# Interface mutations in a nanobody modelled against MarR

## Sequences and site

Target, the bacterial regulatory protein MarR: MKYLAVFYASRIRKAGNQFLTNELEKAGLKGIVPSHGDIIKCLLMFGAMSMQELAKKVDRTKATVTVLIDKLEKLELVKRTRSSKDNRVTLIELTQKGLDFKPVFEKISHDLNEKAYKGFSTEEAELVETLMDRIRKNLE

Starting binder, a 115-residue nanobody (VHH): QVQLVESGGGLVQAGGSLRLSCAASGFTGPIRFMYWYRQAPGKEREWVAAIYIEDGWAEYADSVKGRFTISRDNAKNTVYLQMNSLKPEDTAVYYCYVPRPDGYWGQGTQVTVSA

A model of the two together, with the target as the first chain:
Amino acid sequence: MKYLAVFYASRIRKAGNQFLTNELEKAGLKGIVPSHGDIIKCLLMFGAMSMQELAKKVDRTKATVTVLIDKLEKLELVKRTRSSKDNRVTLIELTQKGLDFKPVFEKISHDLNEKAYKGFSTEEAELVETLMDRIRKNLE
Amino acid sequence: QVQLVESGGGLVQAGGSLRLSCAASGFTGPIRFMYWYRQAPGKEREWVAAIYIEDGWAEYADSVKGRFTISRDNAKNTVYLQMNSLKPEDTAVYYCYVPRPDGYWGQGTQVTVSA
């Protein structure tokens, strides 16, 4: 037994991030990294939210999320708006252009998974996910 | 000069079919994605379907899934929308669109579905 699971998990994350960065560039989103994609997915799933809520959901500092949001706003994919409940609170939400990129992000995610699971049976794919989740729980 | 030209619209009875075409020309660099949108009178434009040009991967709005099929002919730089089992609520101007930061819209083609 070589006990390489944690080592491979690190290598898998690095390779996956490189794939995502390359595919985002091909789609015309140069300079967009997977962390920007995480923000877009969060806003697609939960709707508009404050910077503080967003930072918590994507597990990043507020400072890091601010830098990521600035880039997305420059690309006109997100915008800052005032909360209707408290106009002192700024919300982050997708623009229509950001919503229009949903199929692009879905295709890129699809291609990553097709590549990562190439040659897997359904049983193998389900088993690897179960075992990786068990390792994660043991380490948390 | 970038052009997207839609064709194939018309009047059809409910339950019928139409096939729309969108021919693309004048783009610098490869076109990766093409979409169909539609806009009914008094409504906002809504996304209908998307295709990835290189391999044909497609995605659909829930309202048309199972009835509409998007496809492409790369030799002609043309994307199609096959619309089956049409309903009066499918009545709209249909637009093709290239999702880039600047966005590129066609002029639209009218589809009218009578009861």

The site on MarR was largely helical. It comprised a stretch from K97 to D111, an adjacent helix and loop from E23 to K30, and L75 and L77. Nonpolar residues such as F101, P103 and V104 lay among charged ones, including D100, E106 and K107.

Structures and effects on binding were all predicted, so they are plausible estimates rather than measurements. Numbering is sequential along each chain and follows no antibody convention. Each design was made from, and compared with, the best design so far, called the incumbent. Mutations always refer to the binder.

## CDR2 and the contacts around target P103

On this prediction, W57Y in CDR2 would make binding weaker. The tryptophan had rested against target E106, K107 and H110, and the tyrosine variant could not be placed reliably. A broad indole can cover the aliphatic stems of charged side chains, and the smaller phenol may have covered them less well.

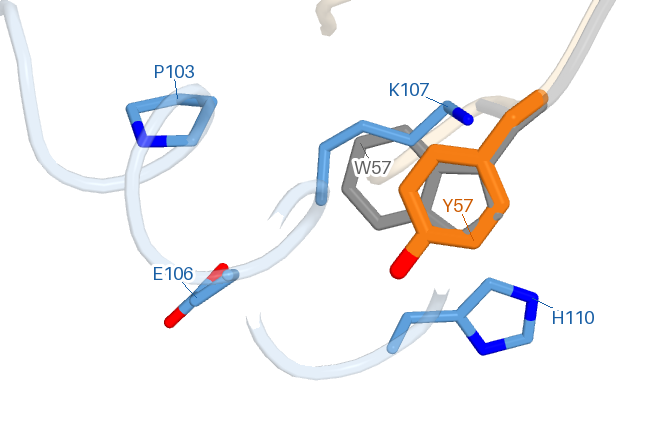
W57Y beside target P103, E106, K107 and H110, with the old side chain in gray, the new one in orange and target residues in blue. Each close-up shows one of several predicted models, with close polar atoms joined by dashes; the description keeps to bonds found in a majority of the models.

Owing to R32W/Y35I/P99Y, the modelled complex weakened. In CDR1, R32 had hydrogen-bonded to the backbone of target K26, and Y35 to that of target D100. In CDR3, P99 had only grazed target A27, F101 and V104. The variant had no dependable pose. Isoleucine cannot supply a side-chain hydrogen bond, but either added aromatic ring could also have been responsible.

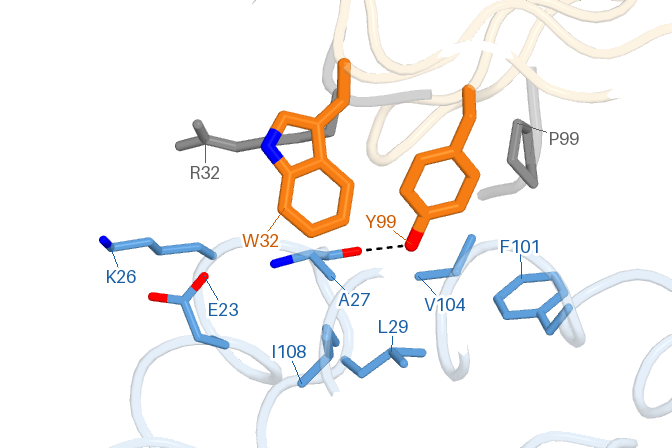
P99Y and R32W with target E23, K26, A27, L29, F101, V104 and I108.

With the incumbent as reference, A50Y/Y97R was computed to be worse. A50 in CDR2 had sat against target P103, while Y97 in CDR3 had made marginal contact with target D100. The new contacts were uncertain. A ring may have crowded a space suited to a methyl group, although its effect was not separated from that of the arginine.

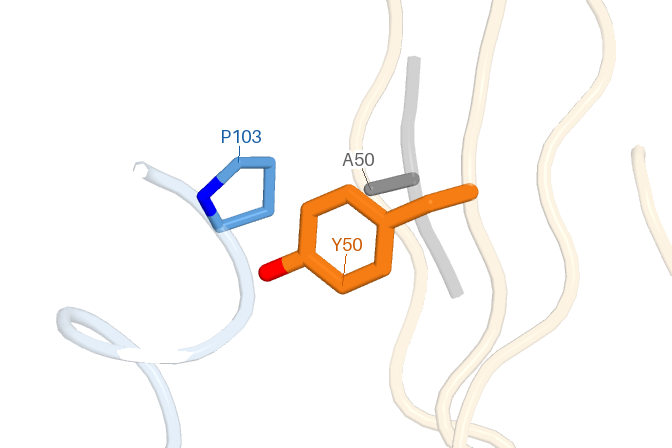
A50Y next to target P103.

Taken on its own, W57Q appeared to disfavor binding in the model. No reliable arrangement replaced the packing of this CDR2 residue on target E106, K107 and H110. Glutamine is flexible and polar, and its shortfall, together with that of tyrosine, suggested that the position benefited from a large, flat surface.

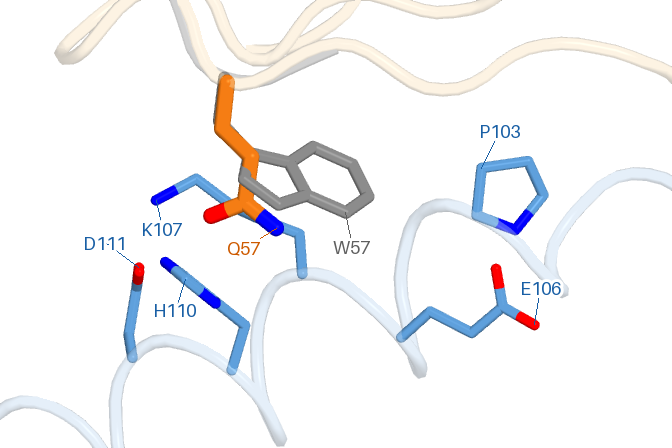
W57Q laid onto the earlier design's pose, with target P103, E106, K107, H110 and D111.

The predicted grip of the Y35S/W57Q/P101E variant on the target loosened. Besides repeating the unfavorable glutamine, this design shortened binder Y35, which had reached target D100 and P103. It also put a charge at CDR3 position 101, whose backbone had hydrogen-bonded to target K97. Without a trustworthy pose, the loss could not be apportioned.

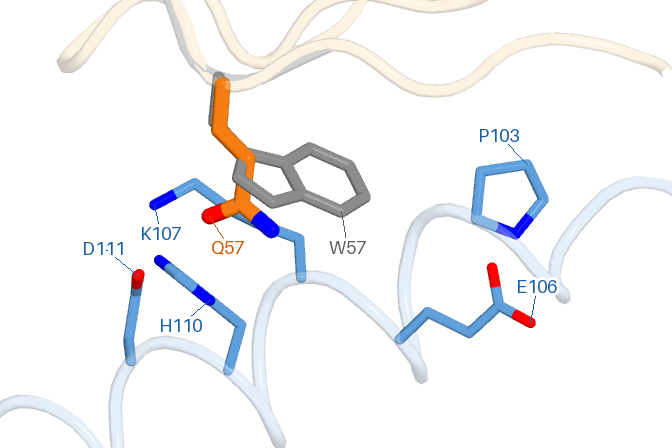
W57Q from the triple mutant, laid onto the earlier design's pose near target P103, E106, K107, H110 and D111.

On this prediction, Y35M/P99M would leave binding about the same. Binder M35 kept the contact with target P103 but lost the tyrosine's packing and hydrogen bond at target D100. Binder M99 settled against target D100, F101 and V104, where proline had made little contact, and framework Y37 gained packing on target D100. The added packing may have offset the lost bond. The starting design remained the incumbent.

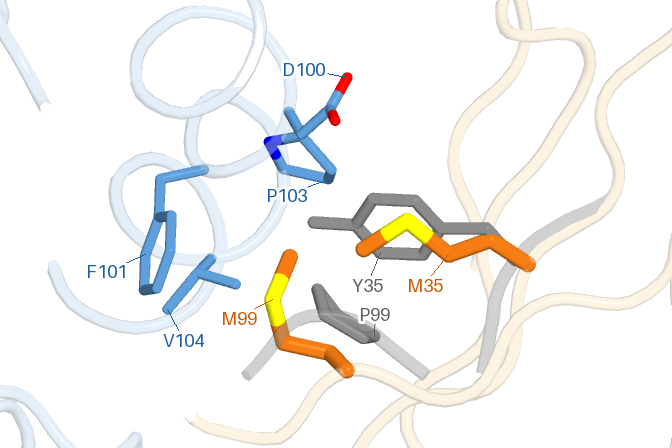
Y35M and P99M with target D100, F101, P103 and V104.

## CDR1 and its neighbors

Owing to F33L/Y35L, the complex was predicted to weaken. Binder F33 had lain against target V104 and K107, and binder Y35 against target D100 and P103. Leucine kept both CDR1 positions hydrophobic, yet the variant found no convincing placement. Ring shape, the tyrosine's hydrogen bond or both may have mattered.

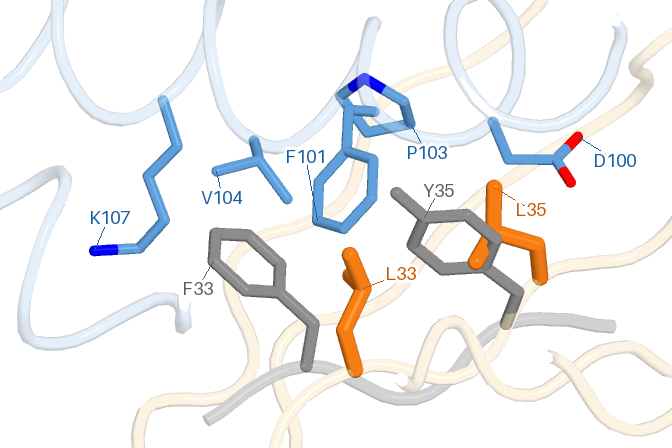
F33L and Y35L with target D100, F101, P103, V104 and K107.

Compared with the incumbent, G29E was computed to be better, and it was carried forward. Neither glycine nor glutamate at this CDR1 position touched the target consistently, so the contacts did not explain the gain. Reduced loop flexibility or long-range attraction to target lysines were possible causes.

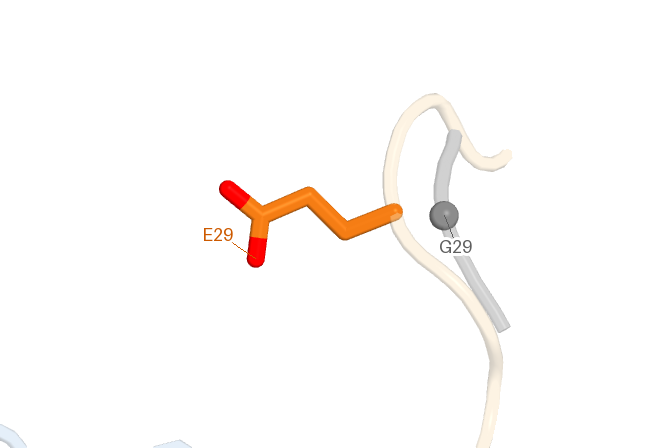
G29E, with no target residue close enough to be drawn.

Taken as a pair, F33I/W57E appeared to disfavor modelled binding strongly. Both aromatic residues had leaned on target K107, with F33 also meeting target V104 and W57 meeting target E106. The variant's position was unresolved. It removed two rings from around one lysine and added an acid near target E106, either of which could have been costly.

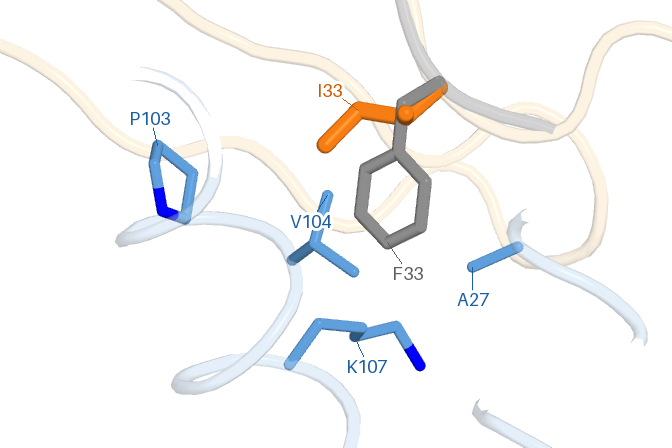
F33I from the double mutant, laid onto the earlier design's pose near target A27, P103, V104 and K107.

The computed grip of the A50R/P99D variant loosened greatly. Binder A50 had packed against target P103, and binder P99 had brushed target D100, F101 and V104. No credible pose emerged. Arginine was plausibly too large for the first site, while aspartate would have faced nonpolar surface and a like charge at the second.

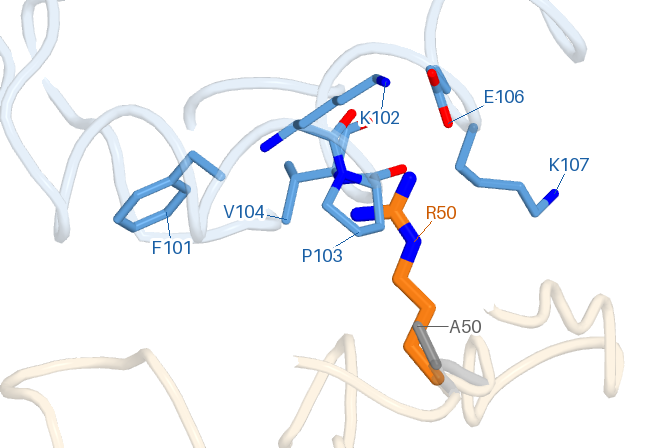
A50R laid onto the earlier design's pose, with target F101, K102, P103, V104, E106 and K107.

On this prediction, F33Y would make no appreciable difference to binding. Tyrosine preserved the CDR1 contacts with target V104 and K107 and also reached target A27. The site apparently had room for a hydroxyl but gained little from it, and the G29E design stayed the incumbent.

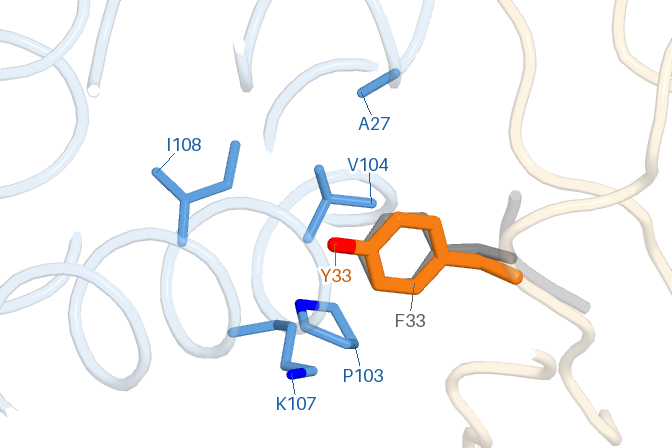
F33Y with target A27, P103, V104, K107 and I108.

Owing to F33I alone, the modelled complex weakened sharply. The packing on target V104 and K107 gave way to an uncertain pose. Since tyrosine had been tolerated here, the likely requirement was a flat ring with sufficient reach, which the shorter, β-branched isoleucine lacked despite being hydrophobic.

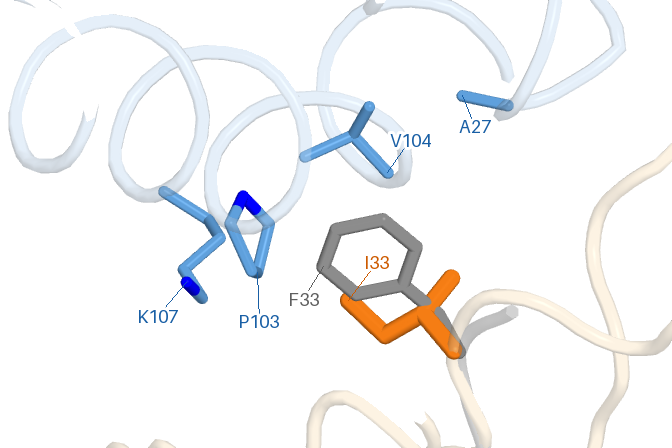
F33I laid onto the earlier design's pose, with target A27, P103, V104 and K107.

## CDR3 and the aromatic face

Relative to the incumbent, Y35V/P99D/R100K was computed to be far worse. Valine removed the hydroxyl that had bonded to the backbone of target D100. In CDR3, aspartate replaced a proline near target D100, F101 and V104, and lysine replaced an arginine that had only skimmed target F101. The variant could not be positioned with confidence, and this design alone implicated no single mutation.

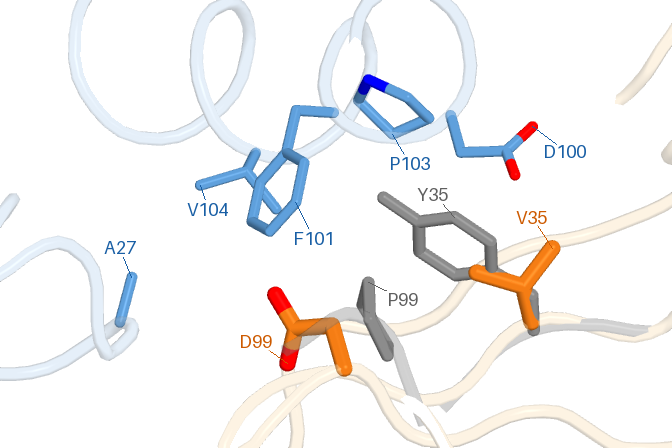
P99D and Y35V laid onto the earlier design's pose, with target A27, D100, F101, P103 and V104.

Taken without P99D, Y35V/R100K still appeared to disfavor predicted binding, though less severely. Again there was no reliable pose. Losing the contacts of binder Y35 with target D100 and P103 seemed a likelier cause than the conservative R100K exchange, but neither was isolated. Comparison with the preceding design suggested that P99D carried its own penalty, perhaps from placing an acid beside nonpolar surface and target D100.

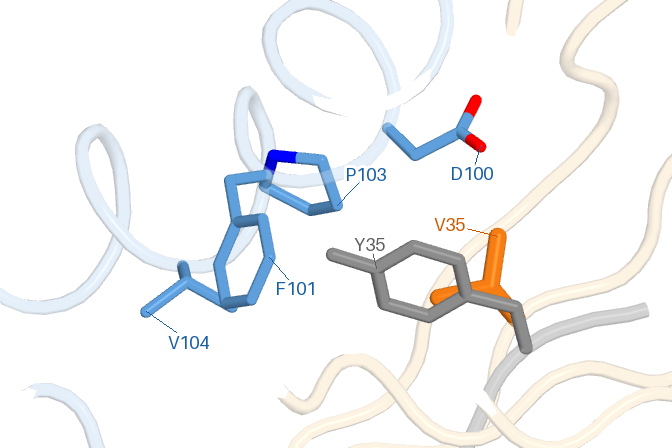
Y35V with target D100, F101, P103 and V104.

The expected grip of the F33Y/Y52F/P101Y variant loosened greatly. Y52 in CDR2 had rested on target K107, while binder P101 had touched target G28 and made a backbone hydrogen bond to target K97. The new contacts could not be established. Because F33Y had been neutral alone, the loss may have come from the missing hydroxyl at binder position 52, the bulky ring at 101, or the combination.

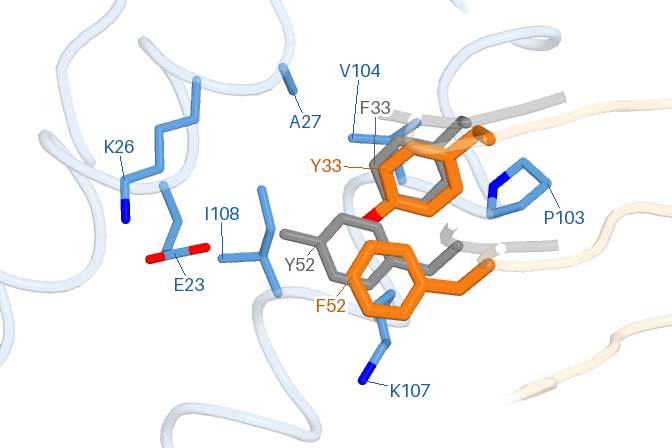
F33Y and Y52F with target E23, K26, A27, P103, V104, K107 and I108.

On this prediction, I53L/R100Y would make binding stronger, and the design became the incumbent. Where the CDR3 arginine had scarcely met target F101, binder Y100 packed against target L29, K97 and V104 and hydrogen-bonded to the backbone of that lysine. Framework Y37 gained a hydrogen bond to target Q96. Position 53 in CDR2 made no persistent contact before or after. The contacts thus pointed to tyrosine, which can cover nonpolar surface while donating a hydrogen bond, but a contribution from I53L could not be excluded.

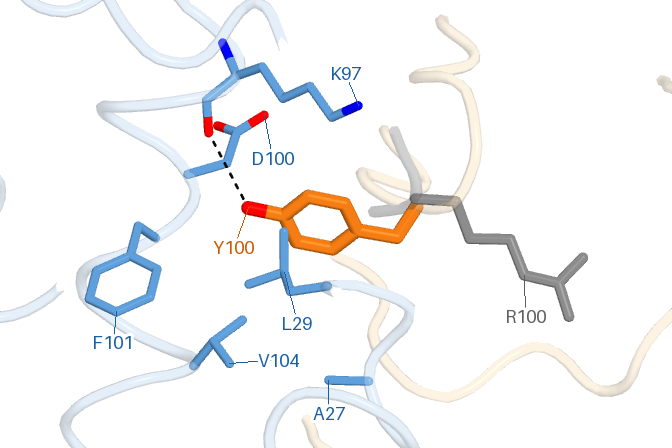
R100Y with target A27, L29, K97, D100, F101 and V104.

Owing to F33Y/Y100R/P101L, the modelled complex strengthened, and all three mutations were carried forward. The restored binder R100 gave up the tyrosine's contacts and only grazed target A27 and F101. Binder L101, replacing a proline that by then had little contact with target K97, nestled against target L29, L77 and F101 and made a backbone hydrogen bond to target K97. Binder Y33 added contact with target A27.

The pose also shifted. Binder E29 formed a salt bridge with target K30, and binder P99 packed against target V104. Binder R32 lost its hydrogen bond to target K26 and lay near that residue's like charge, binder Y35 lost its packing on target D100, and binder Y37 lost its bond to target Q96. The fit of leucine into a hydrophobic patch was a plausible source of the gain, although no design tested it alone.

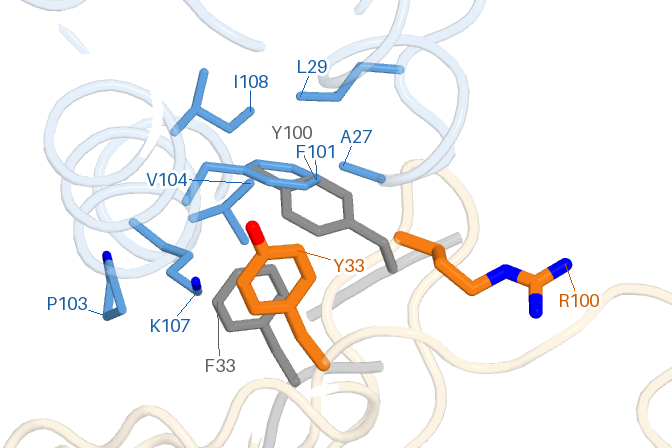
F33Y and Y100R with target A27, L29, F101, P103, V104, K107 and I108.

Set against the incumbent, R32K/Y33S/Y52N was computed to be far worse. Binder Y33 had covered target A27, V104 and K107, and binder Y52 had also lain against that lysine. Small polar replacements probably could not supply this surface, and R32K retained a positive charge near target K26. The pose was undetermined, as was each mutation's share of the loss.

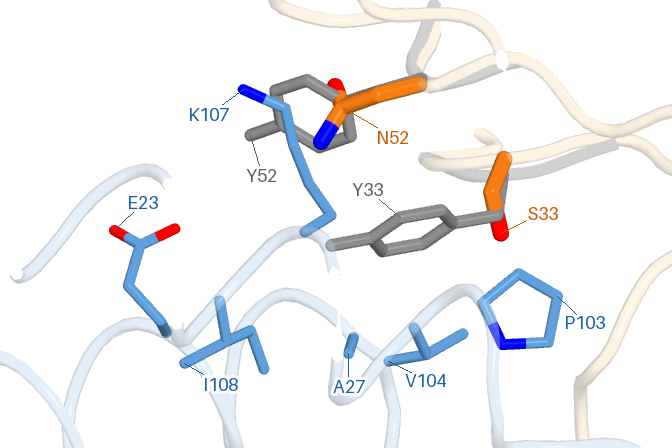
Y33S and Y52N laid onto the earlier design's pose, with target E23, A27, P103, V104, K107 and I108.

## The whole interface

The best design overall carried G29E/F33Y/I53L/P101L. It was predicted to bind far better than the starting nanobody, and its interface was modelled with moderate confidence.

Final binder: QVQLVESGGGLVQAGGSLRLSCAASGFTEPIRYMYWYRQAPGKEREWVAAIYLEDGWAEYADSVKGRFTISRDNAKNTVYLQMNSLKPEDTAVYYCYVPRLDGYWGQGTQVTVSA

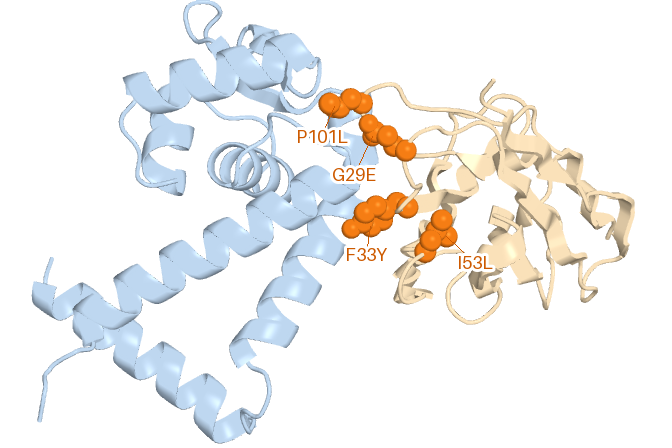
The whole final complex, with the target in pale blue, the binder in pale orange and side chains that differ from the start as orange spheres.

The predictions favored a binder that surrounded target K107 with aromatic side chains: phenylalanine or tyrosine at position 33, tryptophan at 57 and tyrosine at 52, although the last was never varied alone. Binder D55 added a salt bridge to the same lysine. Binder Y35, W47 and a small A50 covered target P103, while binder Y35 and Y37 hydrogen-bonded to target D100. Methionine at binder position 35 was tolerated alongside methionine at 99.

In CDR3, the favored designs reached the hydrophobic patch around target L29 with either tyrosine at binder position 100 or leucine at 101, each accompanied by other mutations. Glutamate was preferred to glycine at binder position 29, and it paired with target K30 in the final pose.

The predictions argued against isoleucine at binder position 33, smaller replacements for binder W57, and aspartate at position 99. Less directly, through combined mutations, they also disfavored short or branched side chains at binder position 35 and bulky ones at 50.